# Designing a minibinder against a putative CBS-domain protein

The starting design is a helical minibinder of 66 residues, set with its second and third helices against a mostly helical patch on a putative CBS-domain protein from Octadecabacter arcticus. Nothing here has been assayed: the structures and all effects on binding are a model's predictions.

Target sequence: MVGQLTLSETDSVSFAIRVFSKGTSGLLAVVDEARKLIGLLSERDIIRALAEDGRGIVEWPVSRVMKRELSVATQDTYCTDTLLLMIEKHFRHMPVVDDDGTFIACVDALQVAYAKISEMTDSNRKLMRLMAVFTDQVIDIATSDSIETIRAMFAEKDWVSAVVKDDQKVVGFITADELLRFSCRIRAL

Starting binder: SFEELFSNPFVVKFLKEILEAIAKRRKVDIDSEKGKKILTEILKIVFGDPSPEMVEEVFEKIREML

Structure prediction before any mutation:
């Protein structure tokens, strides 16, 4: 099963730059071979390292640049509690792990806020956990689907992400935020 | 635009609830300059840097719900 793109600690900074340049999130989780979360790497971390150490850093492993002291949430953490922590700590992103420390995804403050606001529009309002951001709103798309078909799928439901398939083989995924960056119609929500 | 967002009463209600929760934790009166500073922090983290004019407008909408 394909999750959010992650780095290993030995991946080069140049590889990370290439991933960031493709219009993904501005933050990547770094995991070990058991997929346990061990660090976070942001575009700003790379910029800081360039300013301090020059262009040679592009050959470094990401482990030399990444943040190691992390605040994390679990999939059972309530969206409101997550958002309060992010505001108090001035974090715009929060890594989410399972009970074993296995990386699930990073959420940004807007995603968590959107989930909370959606909860508030329901007349039978219930507390939302972060798992609702990820697990019940995944749609399968094929590499052959047109952007117009994909937009129609997202317009019909409150999707968070999509799994990209080619002949039933999972080859990638797209978050709603990534799709919004490609279409102004979707961002108007 | 921020104007479109803050015309949505559920967005304003969301902001009020978050402001109330943080103000309670910090023992701050919502209807105060400290409360307005907390609202600025919330807007900055969630939506990006707000103008002072937008903070005032949103703060007034929240005060009307108190």
């Amino acid at each position: 099963m394909v999750g959010q793109l992650t780095l290993s600690e030995t991946d080069s900074v140049s590889f990370a730059i290439r991933v960031f340049s493709k219009g993904t999130s501005g933050l990547l989780a770094v995991v070990d071979e058991a997929r346990k979360l061990i660090g976070l790497l942001s575009e700003r971390d790379i910029i800081r390292a360039l300013a301090e150490d020059g262009r040679g850093i592009v050959e470094w492993p990401v482990s030399r640049v990444m943040k190691r002291e992390l605040s994390v949430a679990t999939q059972d953490t309530y969206c409101t509690d997550t958002l309060l922590l992010m505001i108090e700590k001035h974090f715009r992103h929060m890594p989410v792990v399972d009970d074993d420390g296995t990386f699930i995804a990073c959420v940004d403050a807007l995603q968590v806020a959107y989930a909370k606001i959606s909860e508030m529009t329901d007349s039978n309002r219930k507390l939302m956990r972060l798992m609702a951001v990820f697990t019940d709103q995944v749609i399968d798309i094929a590499t052959s689907d047109s952007i117009e078909t994909i937009r129609a799928m997202f317009a019909e439901k409150d999707w968070v992400s999509a799994v990209v398939k080619d002949d039933q083989k999972v080859v990638g995924f797209i978050t709603a935020d990534e799709l919004l960056r490609f279409s102004c119609r979707i961002r108007a929500l | 635009s921020f104007e479109e967002l803050f015309s949505n009463p559920f967005v304003v209600k969301f902001l009020k609830e978050i402001l109330e929760a943080i103000a309670k934790r910090r023992k701050v009166d919502i209807d105060s300059e400290k409360g307005k500073k907390i609202l600025t922090e919330i807007l900055k983290i969630v939506f990006g840097d707000p103008s002072p004019e937008m903070v005032e407008e949103v703060f007034e909408k929240i005060r009307e719900m108190l």

On the binder's helix 2, F14 lies against the target's L83, A113, K116, I117 and M120, and I18, A21 and I22 cover L83, L84 and I87. F10 and K13 reach M120, while E17 and R26 form salt bridges with K116 and E88, respectively. On helix 3, I42 and I45 meet I87, F47 meets L110, and the backbone of K44 and I45 hydrogen-bonds to R92.

Throughout, residues numbered 80 or above belong to the target, and the rest to the binder. Each variant is built on the baseline, the best design so far, and compared with it.

1. In comparison to the baseline, the binder carrying D49P shows a predicted gain in affinity. Neither residue makes steady contact with the target from this loop position. Proline may stiffen the loop, and K13 also loses its contact with M120 and its proximity to the like-charged R125, but the contacts give no firm explanation. D49P joins the baseline.

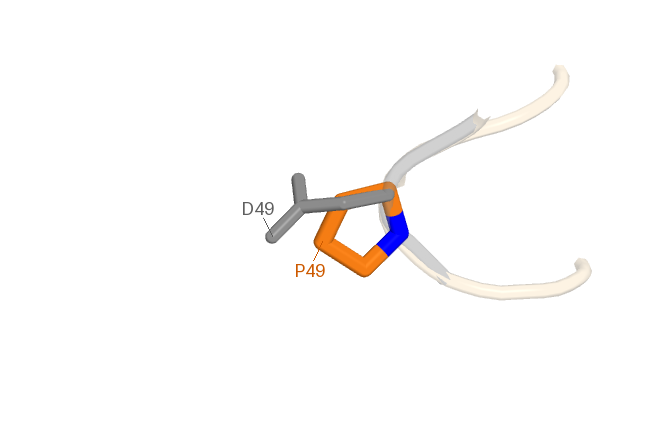
D49P, with the old binder laid onto the new pose, the old side chain gray and the new one orange; target residues, blue in these close-ups, are too distant to be drawn. Throughout, dashed lines are the polar contacts of just the one model drawn; the text goes by what most predictions agree on, which may be fewer bonds.

2. Status of K34E: predicted affinity is about that of the baseline. This helix 3 position has no lasting contact with the target under either charge, which probably explains the tolerance. Elsewhere, R25 loses a contact with L84 at no evident cost. The baseline keeps K34.

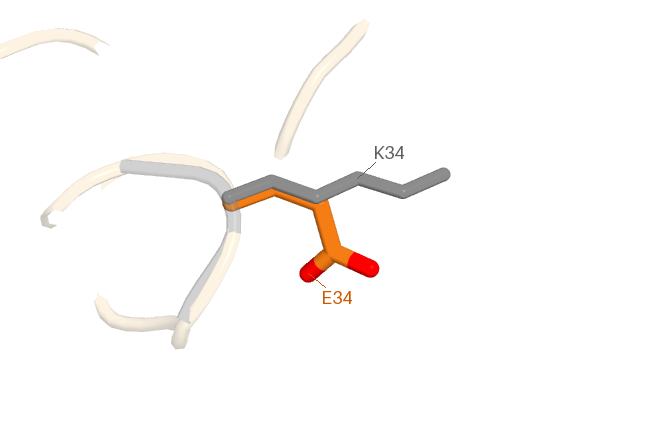
K34E, with no target residue near enough to be drawn.

3. The F10D variant is modelled to engage the target about as strongly as the baseline does. Aspartate rests against T121 just as phenylalanine did, so this spot on helix 2 does not seem to need an aromatic ring. The mutation is not adopted.

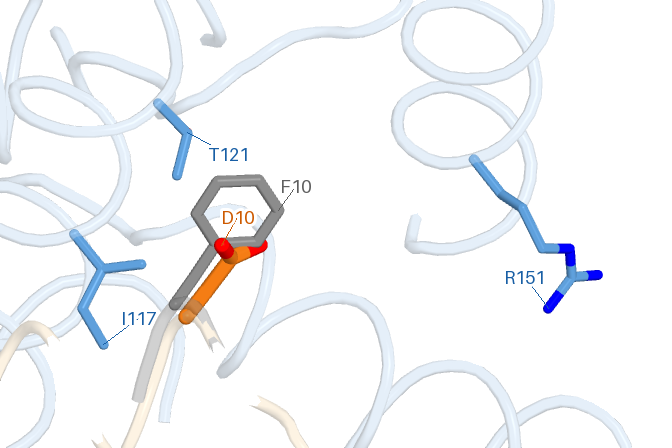
F10D beside the target's I117, T121 and R151.

4. Swapped into the baseline, V46A severely impairs predicted binding. Valine on helix 3 lies against the target's L110, whereas the alanine variant cannot be placed on the target with confidence. Trimming the branched side chain probably leaves a gap in the hydrophobic packing. V46 stays.

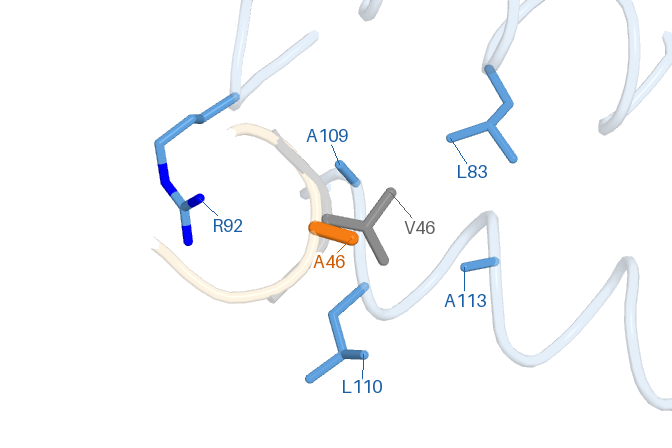
V46A laid onto the earlier design's pose, with the target's L83, R92, A109, L110 and A113.

5. Compared with the baseline, the binder carrying E17R/F47A shows a large loss of predicted affinity and has no reliable pose. E17 paired with K116 and touched M120, and F47 covered L110. Arginine would set a positive charge beside a lysine, and alanine removes a large nonpolar surface. Either could be responsible, and both are discarded.

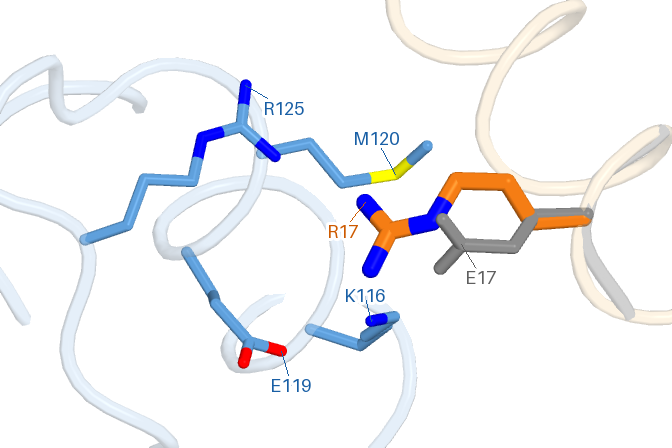
E17R laid onto the earlier design's pose, with the target's K116, E119, M120 and R125.

6. Status of F10M/F14K: predicted affinity falls far below the baseline, and how the binder sits becomes uncertain. F10 touched only T121 and has already tolerated aspartate. Suspicion therefore falls on F14K, which puts a positive charge where a ring lay among L83, A113, I117, M120 and the like-charged K116, although the mutation is not tested alone. Neither is kept.

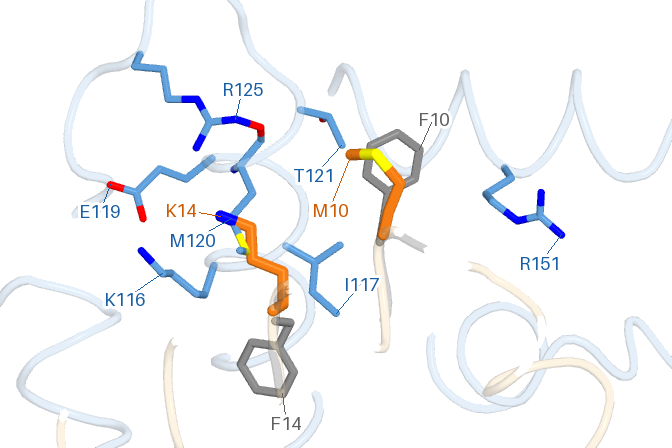
F10M/F14K laid onto the earlier design's pose, with the target's K116, I117, E119, M120, T121, R125 and R151.

7. The E4Q variant is expected to bind about as strongly as the baseline. Neither the acid nor its neutral amide holds a contact with the target from helix 1, so the charge appears to matter little. The baseline is unchanged.

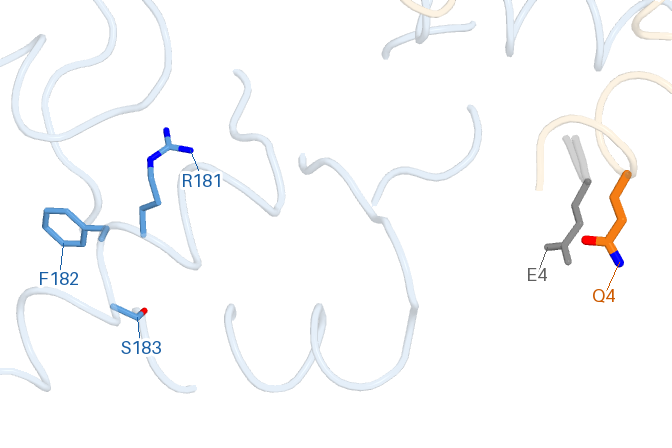
E4Q with the target's R181, F182 and S183.

8. Introduced into the baseline, E4L/I45Y greatly weakens predicted binding. Position 4 still makes no steady contact. I45 sat among M86, I87, H90 and F91, with a backbone hydrogen bond to R92, but tyrosine retains only I87 and H90. The binder shifts: I18 gains T80, while E17 loses M120 and I42 loses I87. A ring too bulky for the isoleucine's place is the likeliest reading, and the pair is dropped.

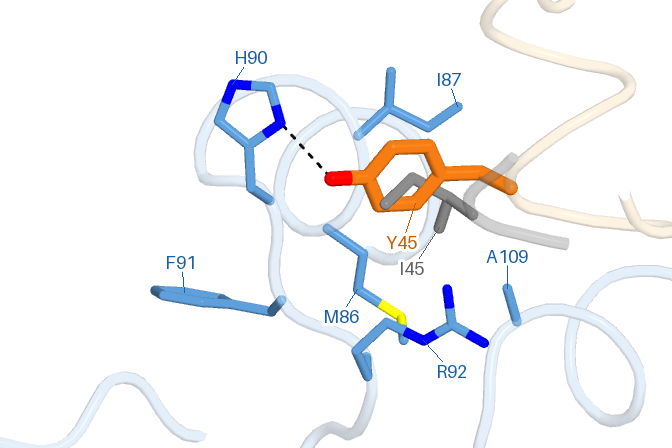
I45Y with the target's M86, I87, H90, F91, R92 and A109.

9. Relative to the baseline, the binder carrying F2N/I45D shows a steep drop in computed affinity, with no dependable placement. F2 on helix 1 lay against R181, and I45 filled the largely nonpolar site just described. Burying a carboxylate there should be costly, but the loss of the F2 ring may also contribute. Both original residues remain.

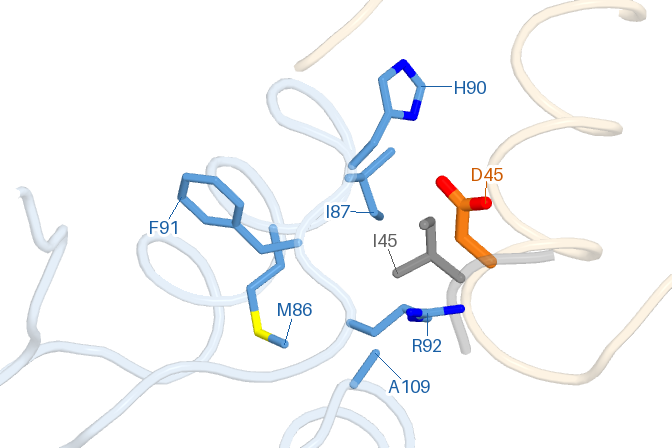
I45D with the target's M86, I87, H90, F91, R92 and A109.

10. Status of K13V: predicted affinity is diminished versus the baseline. Lysine and valine both just graze M120, so the contacts do not account for the loss. Valine is a poorer helix former and may unsettle helix 2. K13 stays.

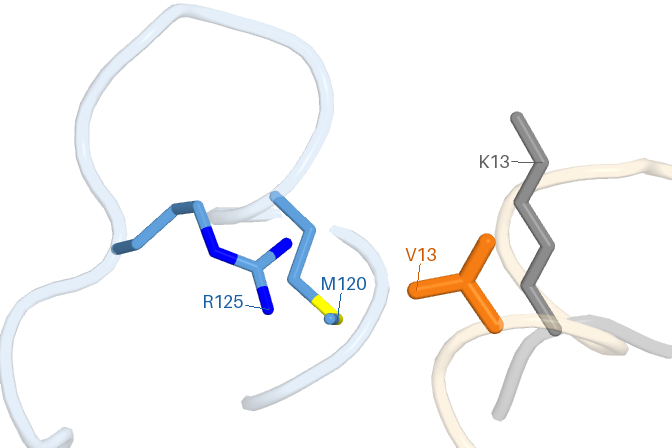
K13V with the target's M120 and R125.

11. The K34E/K44N variant is predicted to engage the target more strongly than the baseline does. Position 34 remains out of contact, and asparagine keeps the backbone hydrogen bond from position 44 to R92. Since K34E alone made little difference, K44N is the probable source, perhaps because it removes a positive charge near that arginine. The gain comes despite the loss of the R26–E88 salt bridge and of I45's backbone bond to R92. Both mutations enter the baseline.

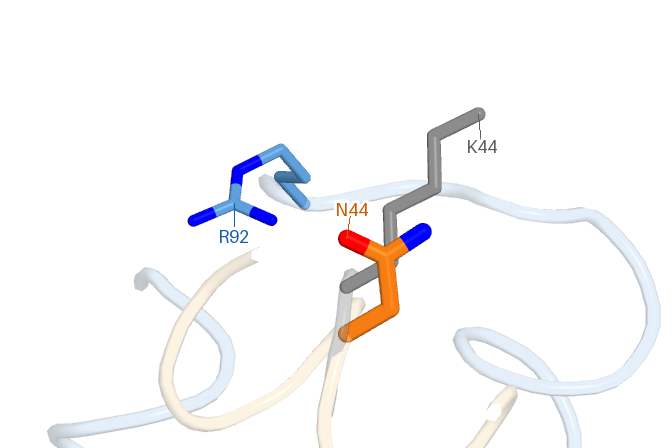
K44N beside the target's R92.

12. Swapped into the baseline, F10D/A21L boosts predicted binding. Aspartate keeps position 10 against T121 but gives up M120, which F10 touches in this baseline. Leucine, like alanine, meets L84, and the E17–K116 salt bridge, absent from this baseline, returns. F10D was about neutral on an earlier baseline, which suggests that the benefit comes from leucine's larger nonpolar surface against L84. Both are carried forward.

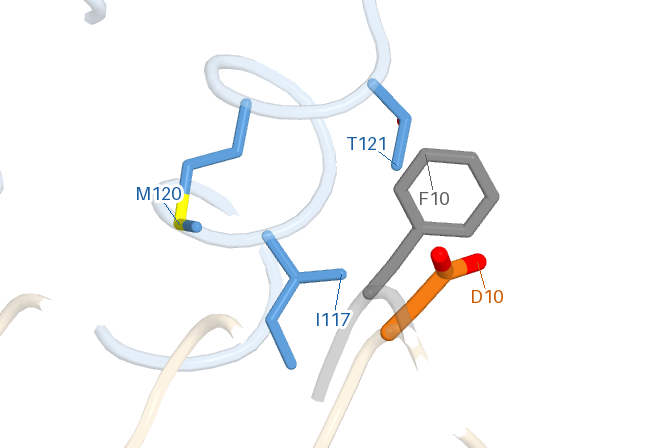
F10D with the target's I117, M120 and T121.

13. In comparison to the baseline, the binder carrying E17R shows a large predicted loss of affinity. Glutamate formed a salt bridge with K116 and lay against M120, while arginine keeps neither contact, plausibly because K116 repels it. This mutation could therefore have sufficed for the result of variant 5, leaving the cost of F47A unknown. E17 is retained.

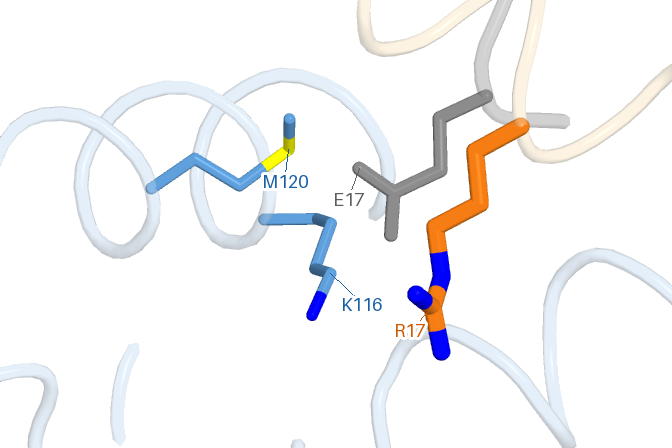
E17R with the target's K116 and M120.

14. Status of F14V/P49F: computed affinity is much lower than the baseline's. Valine still touches K116, I117 and M120 but no longer reaches L83 or A113, and contact with M120 passes from E17 to K13. In the loop, phenylalanine only brushes R92, as proline does. An underfilled site at position 14 is a reasonable explanation, though removing the helpful proline may add to the loss. Neither mutation is kept.

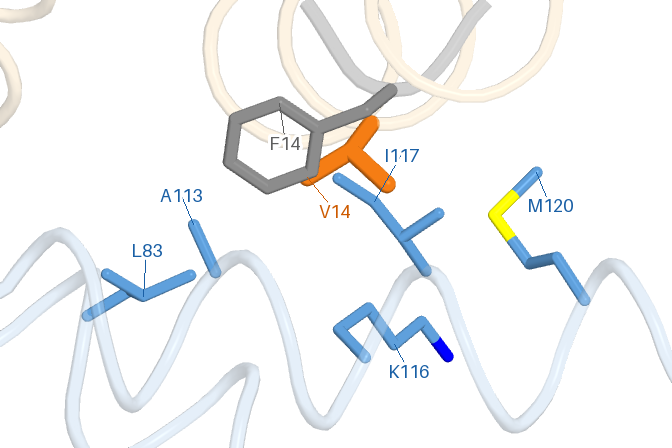
F14V with the target's L83, A113, K116, I117 and M120.

15. The F14D variant is modelled to bind far less strongly than the baseline, and no trustworthy pose emerges. Here position 14 changes alone: a short, charged side chain replaces the ring that spanned L83, A113, K116, I117 and M120. The nearby K116 evidently cannot compensate, suggesting that this site calls for nonpolar bulk. F14 stays.

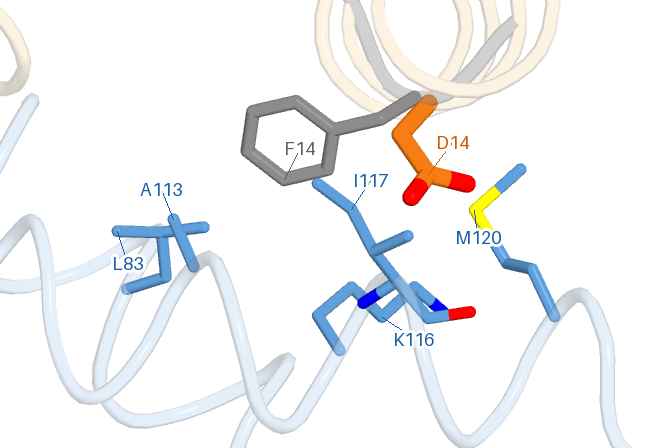
F14D laid onto the earlier design's pose, with the target's L83, A113, K116, I117 and M120.

16. Placed in the baseline, L21M/E41N leaves predicted binding essentially unaltered. Methionine keeps L84 and also reaches T80. On helix 3, E41 rested against H90, whereas asparagine hydrogen-bonds to H90 and to the backbone of I87. Added contacts need not bring a net gain, perhaps because polar groups give up bonds to water to make them. The baseline stands.

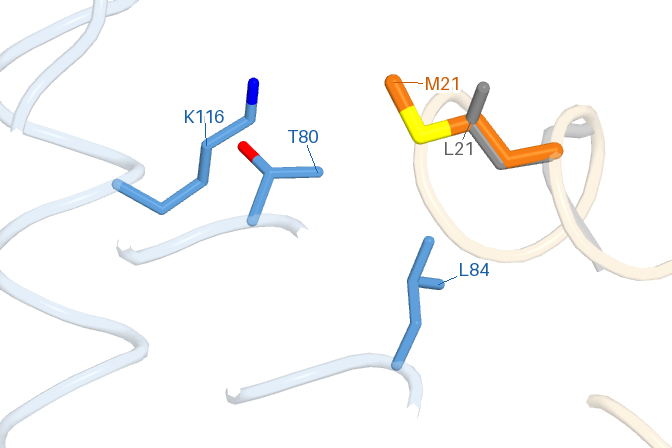
L21M with the target's T80, L84 and K116.

17. Against the baseline, the binder carrying L21H/I22M shows a loss of predicted affinity. Histidine still meets L84, but is more polar than leucine. I22 bridged L84 and I87, while methionine touches only I87. Poorer nonpolar cover of L84 may be the cause, though the two mutations cannot be separated. Both are discarded.

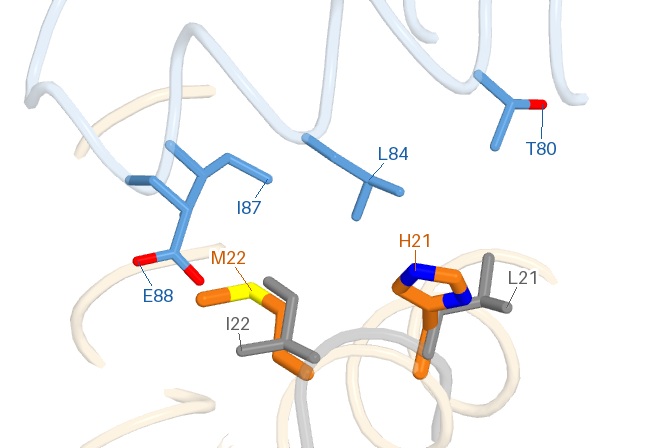
L21H/I22M with the target's T80, L84, I87 and E88.

18. Status of F14N/L21Y: predicted affinity is greatly diminished, and the binder has no well-defined position on the target. Asparagine is small and polar where F14 filled the site between L83 and M120, and tyrosine brings a bulky ring to leucine's place against L84. The result with F14D makes F14N the stronger suspect, but L21Y is not cleared. Neither is adopted.

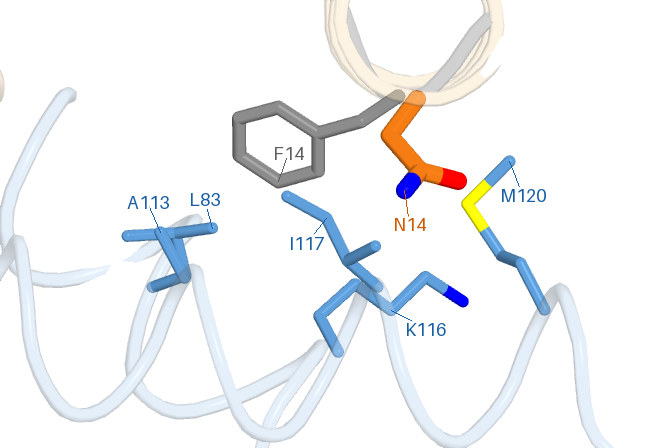
F14N/L21Y laid onto the earlier design's pose, with the target's L83, A113, K116, I117 and M120.

The best design overall is variant 12, which carries F10D/A21L/K34E/K44N/D49P. It is predicted to bind far better than the starting design, and its interface is modelled with confidence.

Final binder: SFEELFSNPDVVKFLKEILELIAKRRKVDIDSEEGKKILTEILNIVFGPPSPEMVEEVFEKIREML

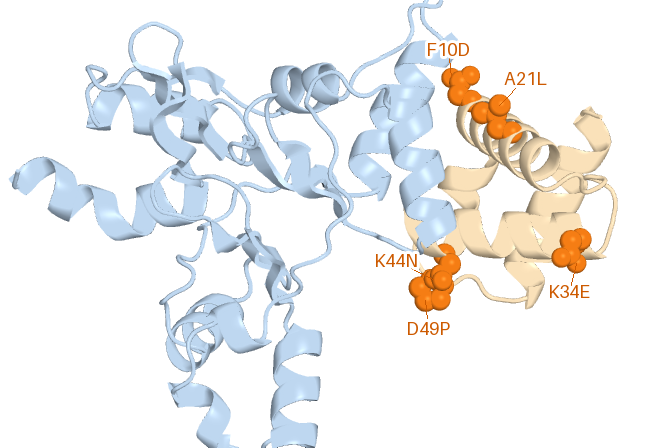
The final complex, with the target pale blue, the binder pale orange and the side chains that differ from the start shown as orange spheres.

For this target, the predictions favor a hydrophobic face spread over two binder helices. On helix 2, they favor a large nonpolar ring at position 14, filling the site formed by the target's L83, A113, K116, I117 and M120, and aliphatic side chains at 18, 21 and 22 over L83, L84 and I87. On helix 3, I42 and I45 cover I87, with I45 extending to M86, H90 and F91, while V46 and F47 cover L110.

Around that face, the predictions favor glutamate at 17 to pair with K116, lysine over valine at 13, and proline in the loop at 49. They probably also favor asparagine at 44, which in the final design hydrogen-bonds to R92 through both backbone and side chain. Positions 4, 10 and 34 tolerate changes in charge.

The clearest things to avoid, on these predictions, are an acid at 14, a positive charge at 17 and a smaller side chain at 46. Other small or polar residues at 14, and bulky or charged ones at 45, also look unfavorable, although that evidence comes from paired mutations.